# Designing a nanobody against a YlxR domain-containing protein

The target is a YlxR domain-containing protein, or possibly one domain of it: MKLHQQRTCIGCRTVTSKNELLRWVLTDGAPLKVVSLDLGGSAFGRGTWTHATQKCVRQAVQRKAFARTFRSAVDDSQVAQEFTAYEDRLAASQQSGKHDESGSEI

The starting binder is a nanobody of 118 residues: QWQLVESGGGLVQAGGSLRLSCTASGFTLGNFGVGWYRQTAGNEREWVAFITPGGRTRYADSVKGRFTISRDNAKNTVYLQMNSLKPEDTAVYYCATVGVSTGTPSSWGQGTPVTVSS

Here is the predicted structure of the unmutated complex.
Amino acid sequence: MKLHQQRTCIGCRTVTSKNELLRWVLTDGAPLKVVSLDLGGSAFGRGTWTHATQKCVRQAVQRKAFARTFRSAVDDSQVAQEFTAYEDRLAASQQSGKHDESGSEI
Amino acid sequence: QWQLVESGGGLVQAGGSLRLSCTASGFTLGNFGVGWYRQTAGNEREWVAFITPGGRTRYADSVKGRFTISRDNAKNTVYLQMNSLKPEDTAVYYCATVGVSTGTPSSWGQGTPVTVSS
Repeated sequence: MKLHQQRTCIGCRTVTSKNELLRWVLTDGAPLKVVSLDLGGSAFGRGTWTHATQKCVRQAVQRKAFARTFRSAVDDSQVAQEFTAYEDRLAASQQSGKHDESGSEI
Repeated sequence: QWQLVESGGGLVQAGGSLRLSCTASGFTLGNFGVGWYRQTAGNEREWVAFITPGGRTRYADSVKGRFTISRDNAKNTVYLQMNSLKPEDTAVYYCATVGVSTGTPSSWGQGTPVTVSS
């Protein structure tokens, strides 16, 4: 049985299952650490979470929620572009193929 | 609690149209990418169409120009408008949400059968 931990989306502030949310982490940068999307879920360090929607990602940036949650000044200037690239990749990854009836077991 | 329900299937003559609906209960469908898939007897499910939460769409080559996927988040519903139907479109149609990080189907509905007669 898979356990589903809950997290707060920092865009809309709703608590939901972690598997419904994108994870954002800090990566090295100068002068500030950079907010980056972590699709693998394996990056070390503190993560923060948003719904995978433009509305919640925009709200997180507009309200400076990344800096607040990471408790430091951060470079969130690439977040909107990273989300756009994510949606493009999500759409482009769909292709004709066979799917078993149980769905993905990921 | 979490449910997807497909509806709108039925019997239609070739050249006709149907609109399928995929309605979620117990969760907000607008937070997910959603795909339509179809399955004929003895075969695996095949991808048909996909829509992102932001409304970007993709279609299998076999349905481009004939099928349109759309969403109405106020009704917690995704639609598949199927025009110019062919006997080859006969199948059970399923919707599924895709995993936010994986992009692969993670939750399925029960399916709605579509039969296109010549």

The site centres on a target helix that presents acidic Glu87 and Asp88 beside Tyr86, Leu90 and Ala91, then runs into a loop carrying Gln94 and His99. A neighbouring patch includes target Asn19 to Leu22 and His51 to Thr53. The nanobody lays CDR2 along the helix, while CDR1 and CDR3 reach the patch and framework residues meet the loop. Numbering is sequential along each chain, with no antibody scheme applied.

All structures and outcomes here come from computation, and no affinity is measured. Each step mutates the parent, meaning the best design so far.

1. What does Val100His do in CDR3? The binder's valine nestles against target Glu20, Leu22 and Ala52, and its backbone hydrogen-bonds to Tyr86. The mutation is predicted to weaken binding greatly and is dropped. No reliable pose emerges, so any explanation is tentative, but a larger, polar ring may not fit this partly hydrophobic spot.

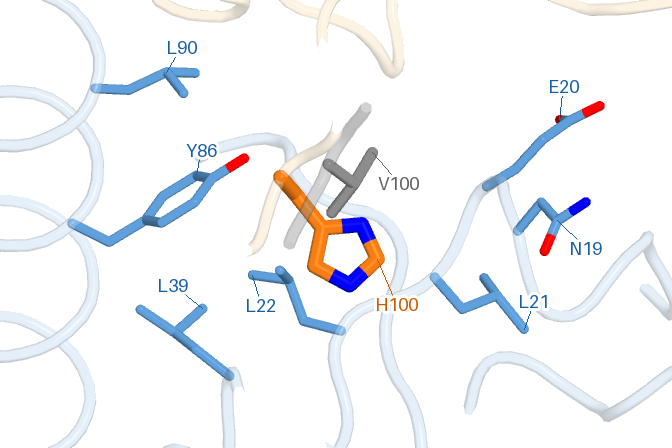
Val100His is shown with the old side chain in gray, the new one in orange and target residues, including Glu20, Leu22 and Tyr86, in blue. Here and below, any dashes link polar atoms that lie close in one sampled model; some don't hold up in repeat predictions, and the text doesn't count them.

2. How does Arg56Phe fare in CDR2? The arginine lies against target Glu87 and forms a salt bridge with Asp88. This variant ranks worse, and the parent stays. Phenylalanine still touches Glu87, and binder Asn31 gains a hydrogen bond to target Glu20, but the salt bridge is gone. A positive charge probably suits this acidic stretch better than a neutral ring.

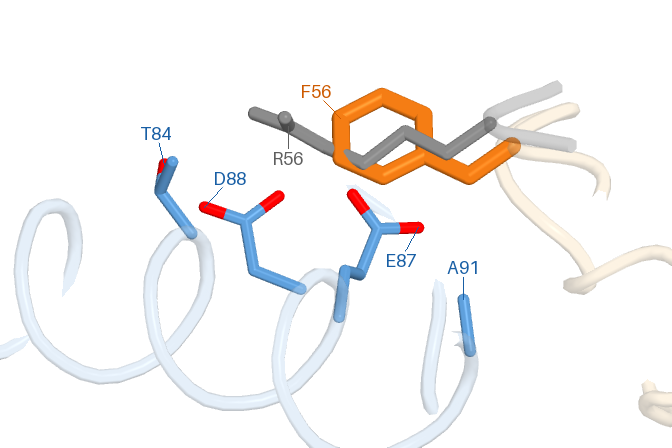
Arg56Phe appears with target Thr84, Glu87, Asp88 and Ala91.

3. What about Arg58Lys, which exchanges one positive side chain for another? In the parent, this CDR2 arginine rests on target Ala91. Predicted binding is stronger, and Lys58 is carried forward. The lysine touches target Ala91 and Ala92 and hydrogen-bonds to the backbone of Ala92 and Gln94. Its compact amino group likely suits the carbonyl oxygens exposed where the helix ends.

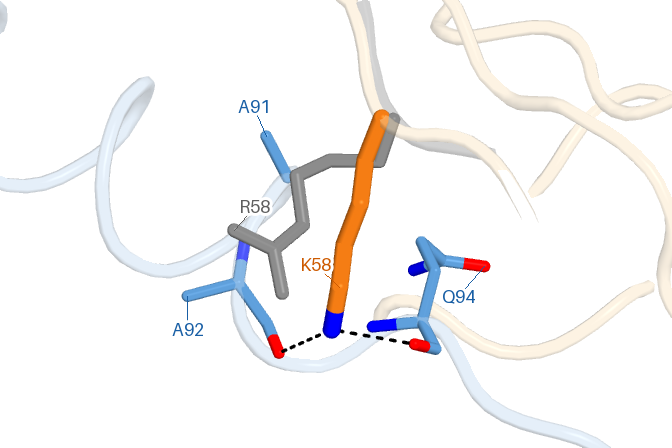
Arg58Lys is drawn beside target Ala91, Ala92 and Gln94.

4. What happens with Phe32Pro/Val100Ile? Phe32 in CDR1 leans on target Glu20, while binder Val100 meets target Glu20, Leu22 and Ala52. The pair ranks far worse and is discarded. Pro32 now touches target Tyr86 and Leu90, Ile100 adds target Leu21 to valine's contacts, and binder Asn31 gains hydrogen bonds to the target backbone. These contacts do not explain the decline, and neither mutation can be singled out.

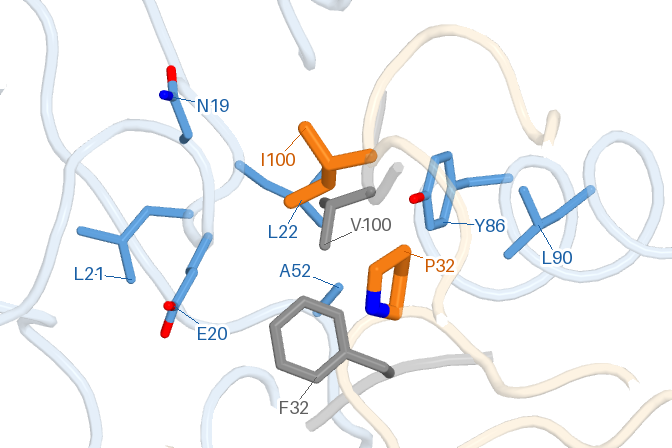
This view of Phe32Pro/Val100Ile includes target Glu20, Leu21, Leu22, Ala52, Tyr86 and Leu90.

5. Where does Gly54Ser/Val100Pro lead? Gly54 in CDR2 hydrogen-bonds through its backbone to target Glu87, and binder Val100 still sits against target Glu20, Leu22 and Ala52. The result is a better predicted binder, so both mutations join Lys58 in the parent. Ser54 keeps the backbone bond and adds one from its hydroxyl to Glu87. Pro100 contacts target Asn19 and Glu20 and retains the backbone bond to Tyr86, while binder Pro53 now reaches target Thr53. The extra hydrogen bond, a stiffer CDR3 or both could be responsible.

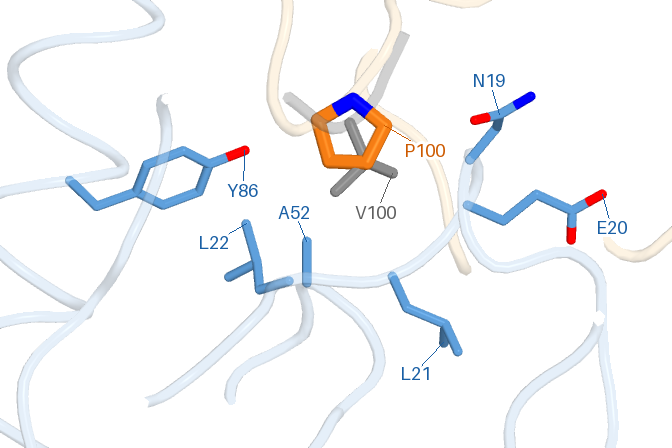
Val100Pro is seen among target residues including Asn19, Glu20 and Tyr86.

6. How does the target respond to Ser54Glu/Lys58Glu? The binder's serine bonds to target Glu87, and its lysine to the backbone of target Ala92 and Gln94. Predicted binding is much weaker, and the parent stands. The variant cannot be placed with confidence. Plausibly, the added negative charges are repelled by the acidic helix and its terminal carbonyls.

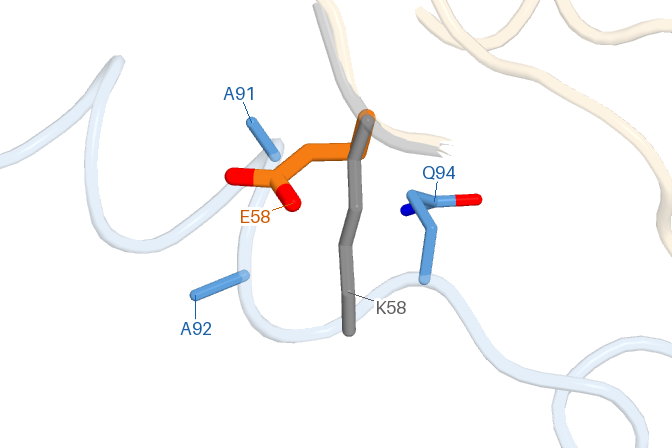
Lys58Glu is shown near target Ala91, Ala92 and Gln94, with the variant overlaid on the parent's pose.

7. What comes of Asn31His/Ser54Tyr? Asn31 in CDR1 touches target His51, and binder Ser54 hydrogen-bonds to target Glu87. This is a far poorer predicted binder and is set aside. His31 adds a hydrogen bond to target His51, and Tyr54 makes one to target Gln54. However, target Glu87 loses both the serine hydroxyl and its contact with binder Thr52. Tyrosine may crowd CDR2, though the histidine's share is unknown.

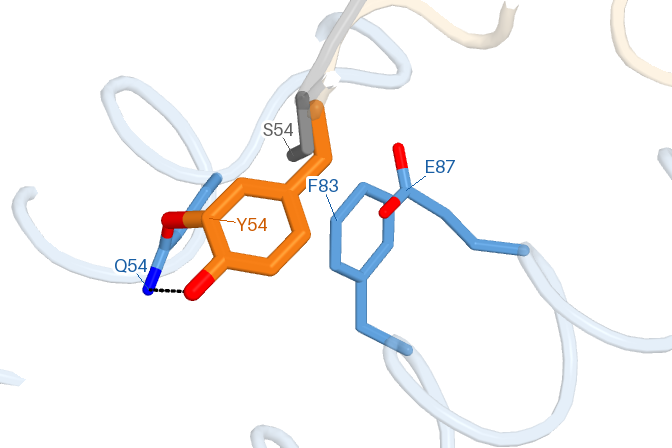
Ser54Tyr appears alongside target Gln54, Phe83 and Glu87.

8. What is the effect of Pro100Trp? The binder's proline sits against target Asn19 and Glu20, with its backbone bonded to Tyr86. The mutation is predicted to diminish binding sharply, so proline stays. As with histidine here, no dependable pose is found, suggesting that there is too little room for an aromatic ring.

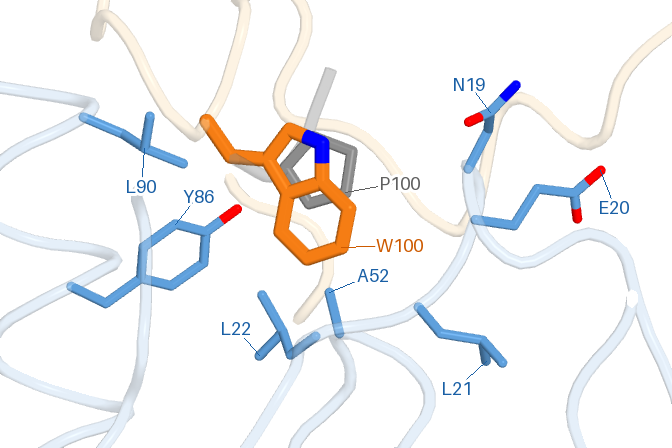
The close-up of Pro100Trp includes target Asn19, Glu20, Leu22 and Tyr86.

9. How does Lys58Asn/Pro105Ile compare with the parent? Lys58 bonds to the backbone of target Ala92 and Gln94, whereas Pro105 in CDR3 only grazes target His99. The variant ranks far worse and is not kept. Asn58 bonds to the backbone of target Ala91 instead, and Ile105 has no lasting contact. Some contacts appear elsewhere, but binder Gly103 loses its bond to target Gln94. Asparagine may lack the reach and charge of lysine, although this step alone cannot separate the mutations.

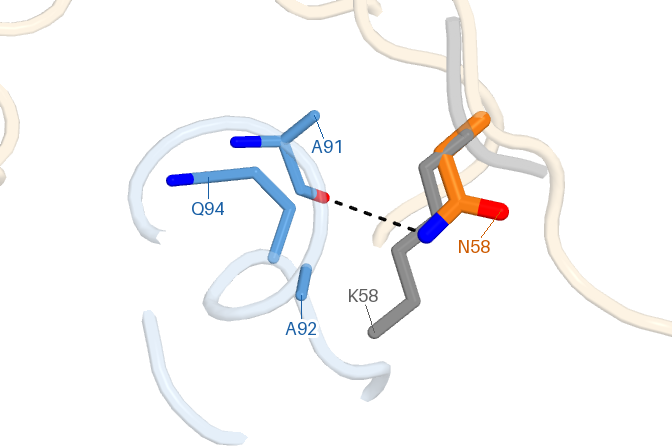
Lys58Asn is drawn with target Ala91, Ala92 and Gln94.

10. What does Pro105Ile do by itself? The proline it replaces makes only glancing contact with target His99. Predicted binding is weaker, leaving the parent unchanged. Ile105 brushes target Gln94, and despite gains elsewhere, binder Lys58 loses its bonds to the target backbone. Proline may therefore matter by shaping CDR3. The decline is smaller than in step 9, which suggests that Lys58Asn carries a cost of its own.

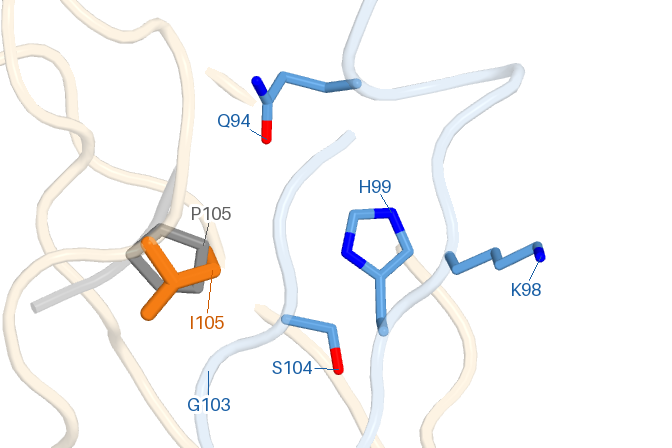
Pro105Ile is pictured with target residues including Gln94, Lys98 and His99.

11. What follows from Phe32Arg/Arg56Asn? Binder Phe32 rests on target Glu20, and binder Arg56 pairs with target Asp88. Together the mutations are predicted to weaken binding greatly, and neither is retained. Arg32 forms a salt bridge with Glu20 and Asn56 hydrogen-bonds to target Glu87, but the Asp88 bridge disappears and binder Lys58 lets go of target Ala92. Losing Arg56 probably hurts, as in step 2, though losing the aromatic ring could also contribute.

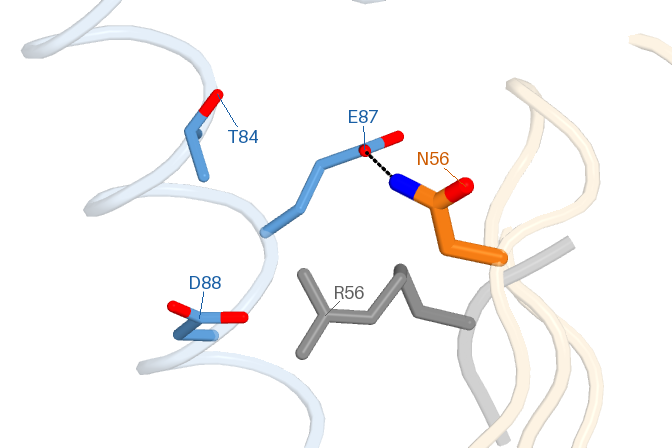
Arg56Asn appears next to target Thr84, Glu87 and Asp88.

12. How does Phe50Leu/Pro100Lys turn out? Phe50 in CDR2 covers target Leu90, Ala91 and Gln94, and binder Pro100 meets target Asn19 and Glu20. The pair gives a much poorer predicted binder and is dropped. There is no trustworthy pose to inspect. Leucine may cover the helix less well, or lysine may be too long for its spot, even with an acidic partner nearby.

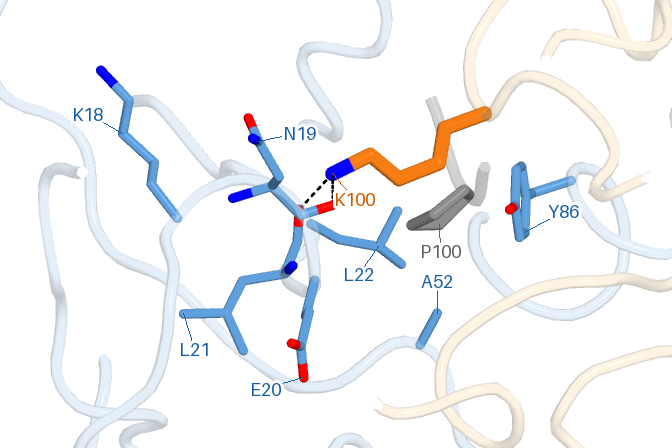
This view of Pro100Lys includes target Lys18, Asn19, Glu20 and Tyr86.

13. What does Gly103Asp change in CDR3? The binder's glycine uses its backbone to hydrogen-bond to target Gln94. The variant ranks worse, so glycine remains. The nanobody shifts, and the Asp103 backbone bonds to target Ser93 instead. Among other rearrangements, binder Asn31 trades target His51 for Glu20, and binder Lys58 loses its bond to target Ala92. Having no side chain may let glycine approach the target in a way aspartate cannot.

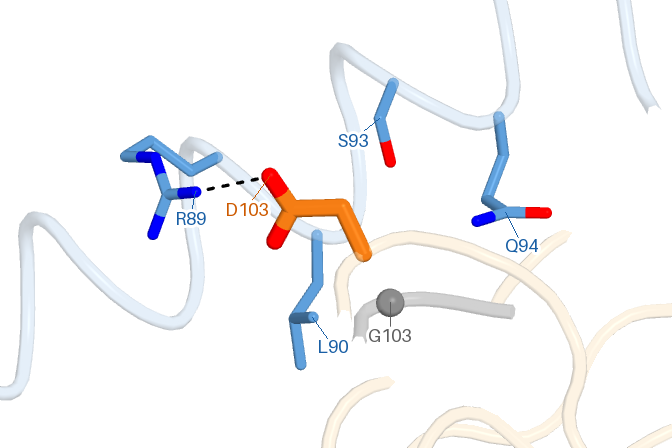
Gly103Asp is shown with target Arg89, Leu90, Ser93 and Gln94.

14. What about Ser54Asn/Val98Leu? Binder Ser54 bonds to target Glu87, while Val98 in CDR3 lightly touches target Leu90 and Gln94. Predicted binding is far weaker, and the parent is kept. No convincing pose results. Both replacements are larger, so crowding against the helix is possible, but the cause cannot be assigned to either.

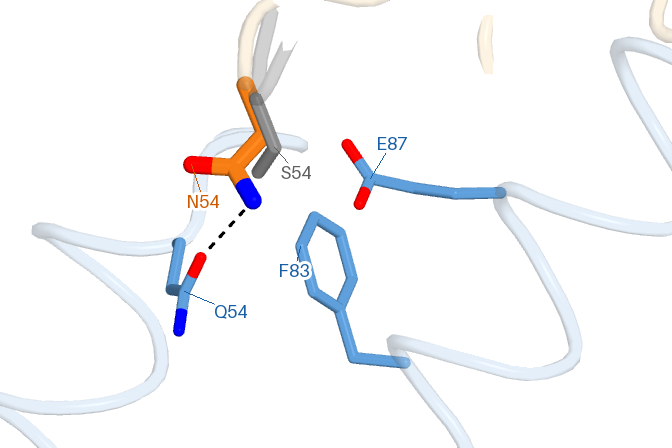
Ser54Asn is drawn near target Gln54, Phe83 and Glu87.

15. How does the design take Pro105Asp? In the parent, this proline just skims target His99. The mutation is predicted to diminish binding severely and is rejected. The pose moves, with Asp105 only grazing the target's Gly103. Binder Asn31 switches from target His51 to Glu20, and binder Lys58 leaves target Ala92. As with isoleucine, the effects spread well beyond the mutation, consistent with a structural role for proline.

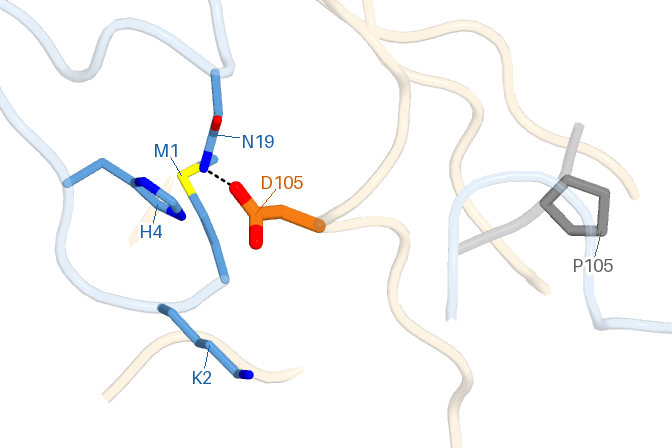
Pro105Asp appears with target Met1, Lys2, His4 and Asn19, with the parent overlaid on the variant's pose.

16. What results from Asn31Thr/Thr52Phe? Binder Asn31 contacts target His51, and Thr52 in CDR2 both touches and hydrogen-bonds to target Glu87. This combination ranks far worse and goes no further. Its placement on the target is uncertain. Phenylalanine adds bulk and removes a hydroxyl suited to the glutamate, a plausible cause, although the CDR1 mutation may matter too.

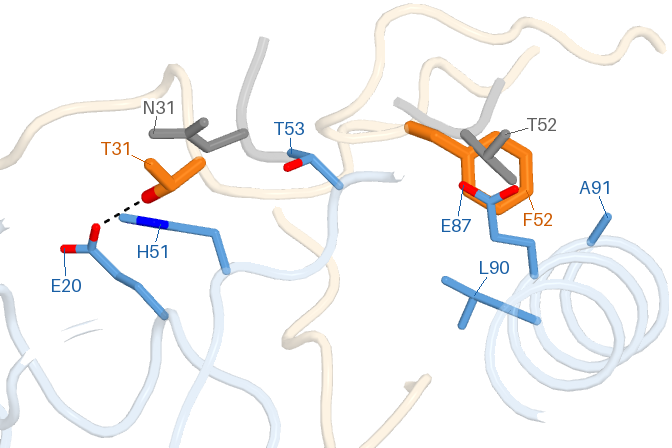
The close-up of Asn31Thr/Thr52Phe includes target Glu20, His51, Thr53 and Glu87.

17. What does Phe50Thr do? The binder's ring lies across target Leu90, Ala91 and Gln94. Predicted binding is much weaker, so the parent holds. Thr50 makes no stable contact with the target, and the nanobody shifts. New contacts form elsewhere, but binder Pro53 parts from target Thr53 and binder Lys58 from target Ala92. A small polar side chain probably cannot replace the ring's broad hydrophobic surface.

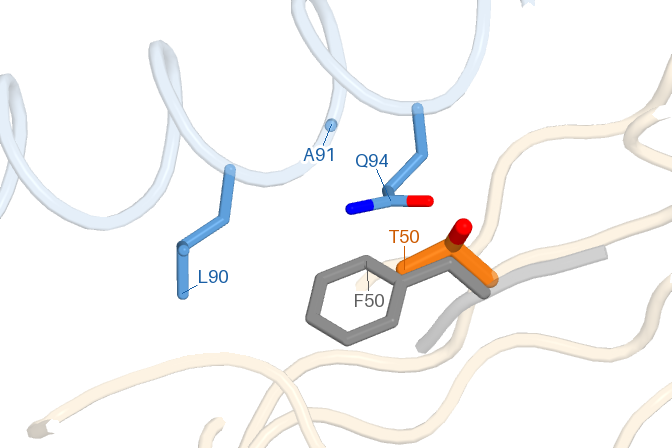
Phe50Thr is pictured with target Leu90, Ala91 and Gln94.

The best design overall comes from step 5 and carries Gly54Ser/Arg58Lys/Val100Pro. It ranks better than the starting nanobody, and its interface is predicted with moderate confidence.

Its sequence is: QWQLVESGGGLVQAGGSLRLSCTASGFTLGNFGVGWYRQTAGNEREWVAFITPSGRTKYADSVKGRFTISRDNAKNTVYLQMNSLKPEDTAVYYCATVGPSTGTPSSWGQGTPVTVSS

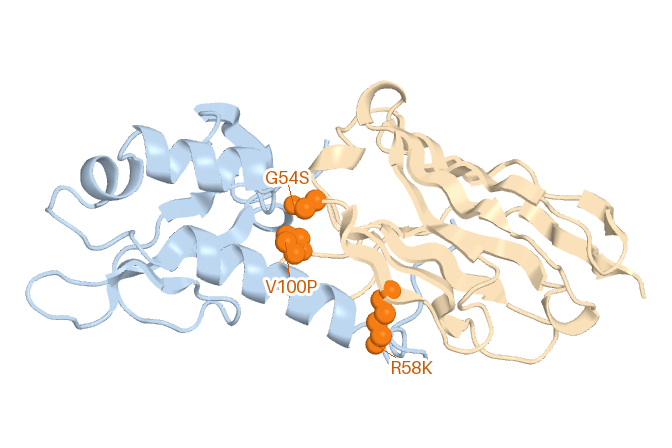
The whole final complex shows the target in pale blue and the binder in pale orange, with the side chains changed by Gly54Ser/Arg58Lys/Val100Pro as orange spheres.

The predictions favor a binder whose CDR2 matches the chemistry of the target helix. That means aromatic Phe50 over target Leu90 and Ala91, small hydroxyl side chains at binder positions 52 and 54 for target Glu87, and positive Arg56 for target Asp88. Binder Lys58 completes the set by reaching the target backbone at Ala92 and Gln94. Single mutations support the choices at 50, 56 and 58, while the evidence at 52 and 54 comes only from pairs.

In CDR3, the predictions favor a compact residue, proline or valine, at position 100 beside target Glu20 and Tyr86. They also favor glycine at binder position 103 for its backbone bond to target Gln94, and proline at 105 despite its slight contact. The changes to avoid are aromatic rings at binder position 100, a small polar residue at 50, loss of the positive charges in CDR2 and, less certainly, extra bulk near target Glu87. Every variant that adds an acidic residue ranks worse, and new hydrogen bonds or salt bridges are no guarantee of stronger predicted binding.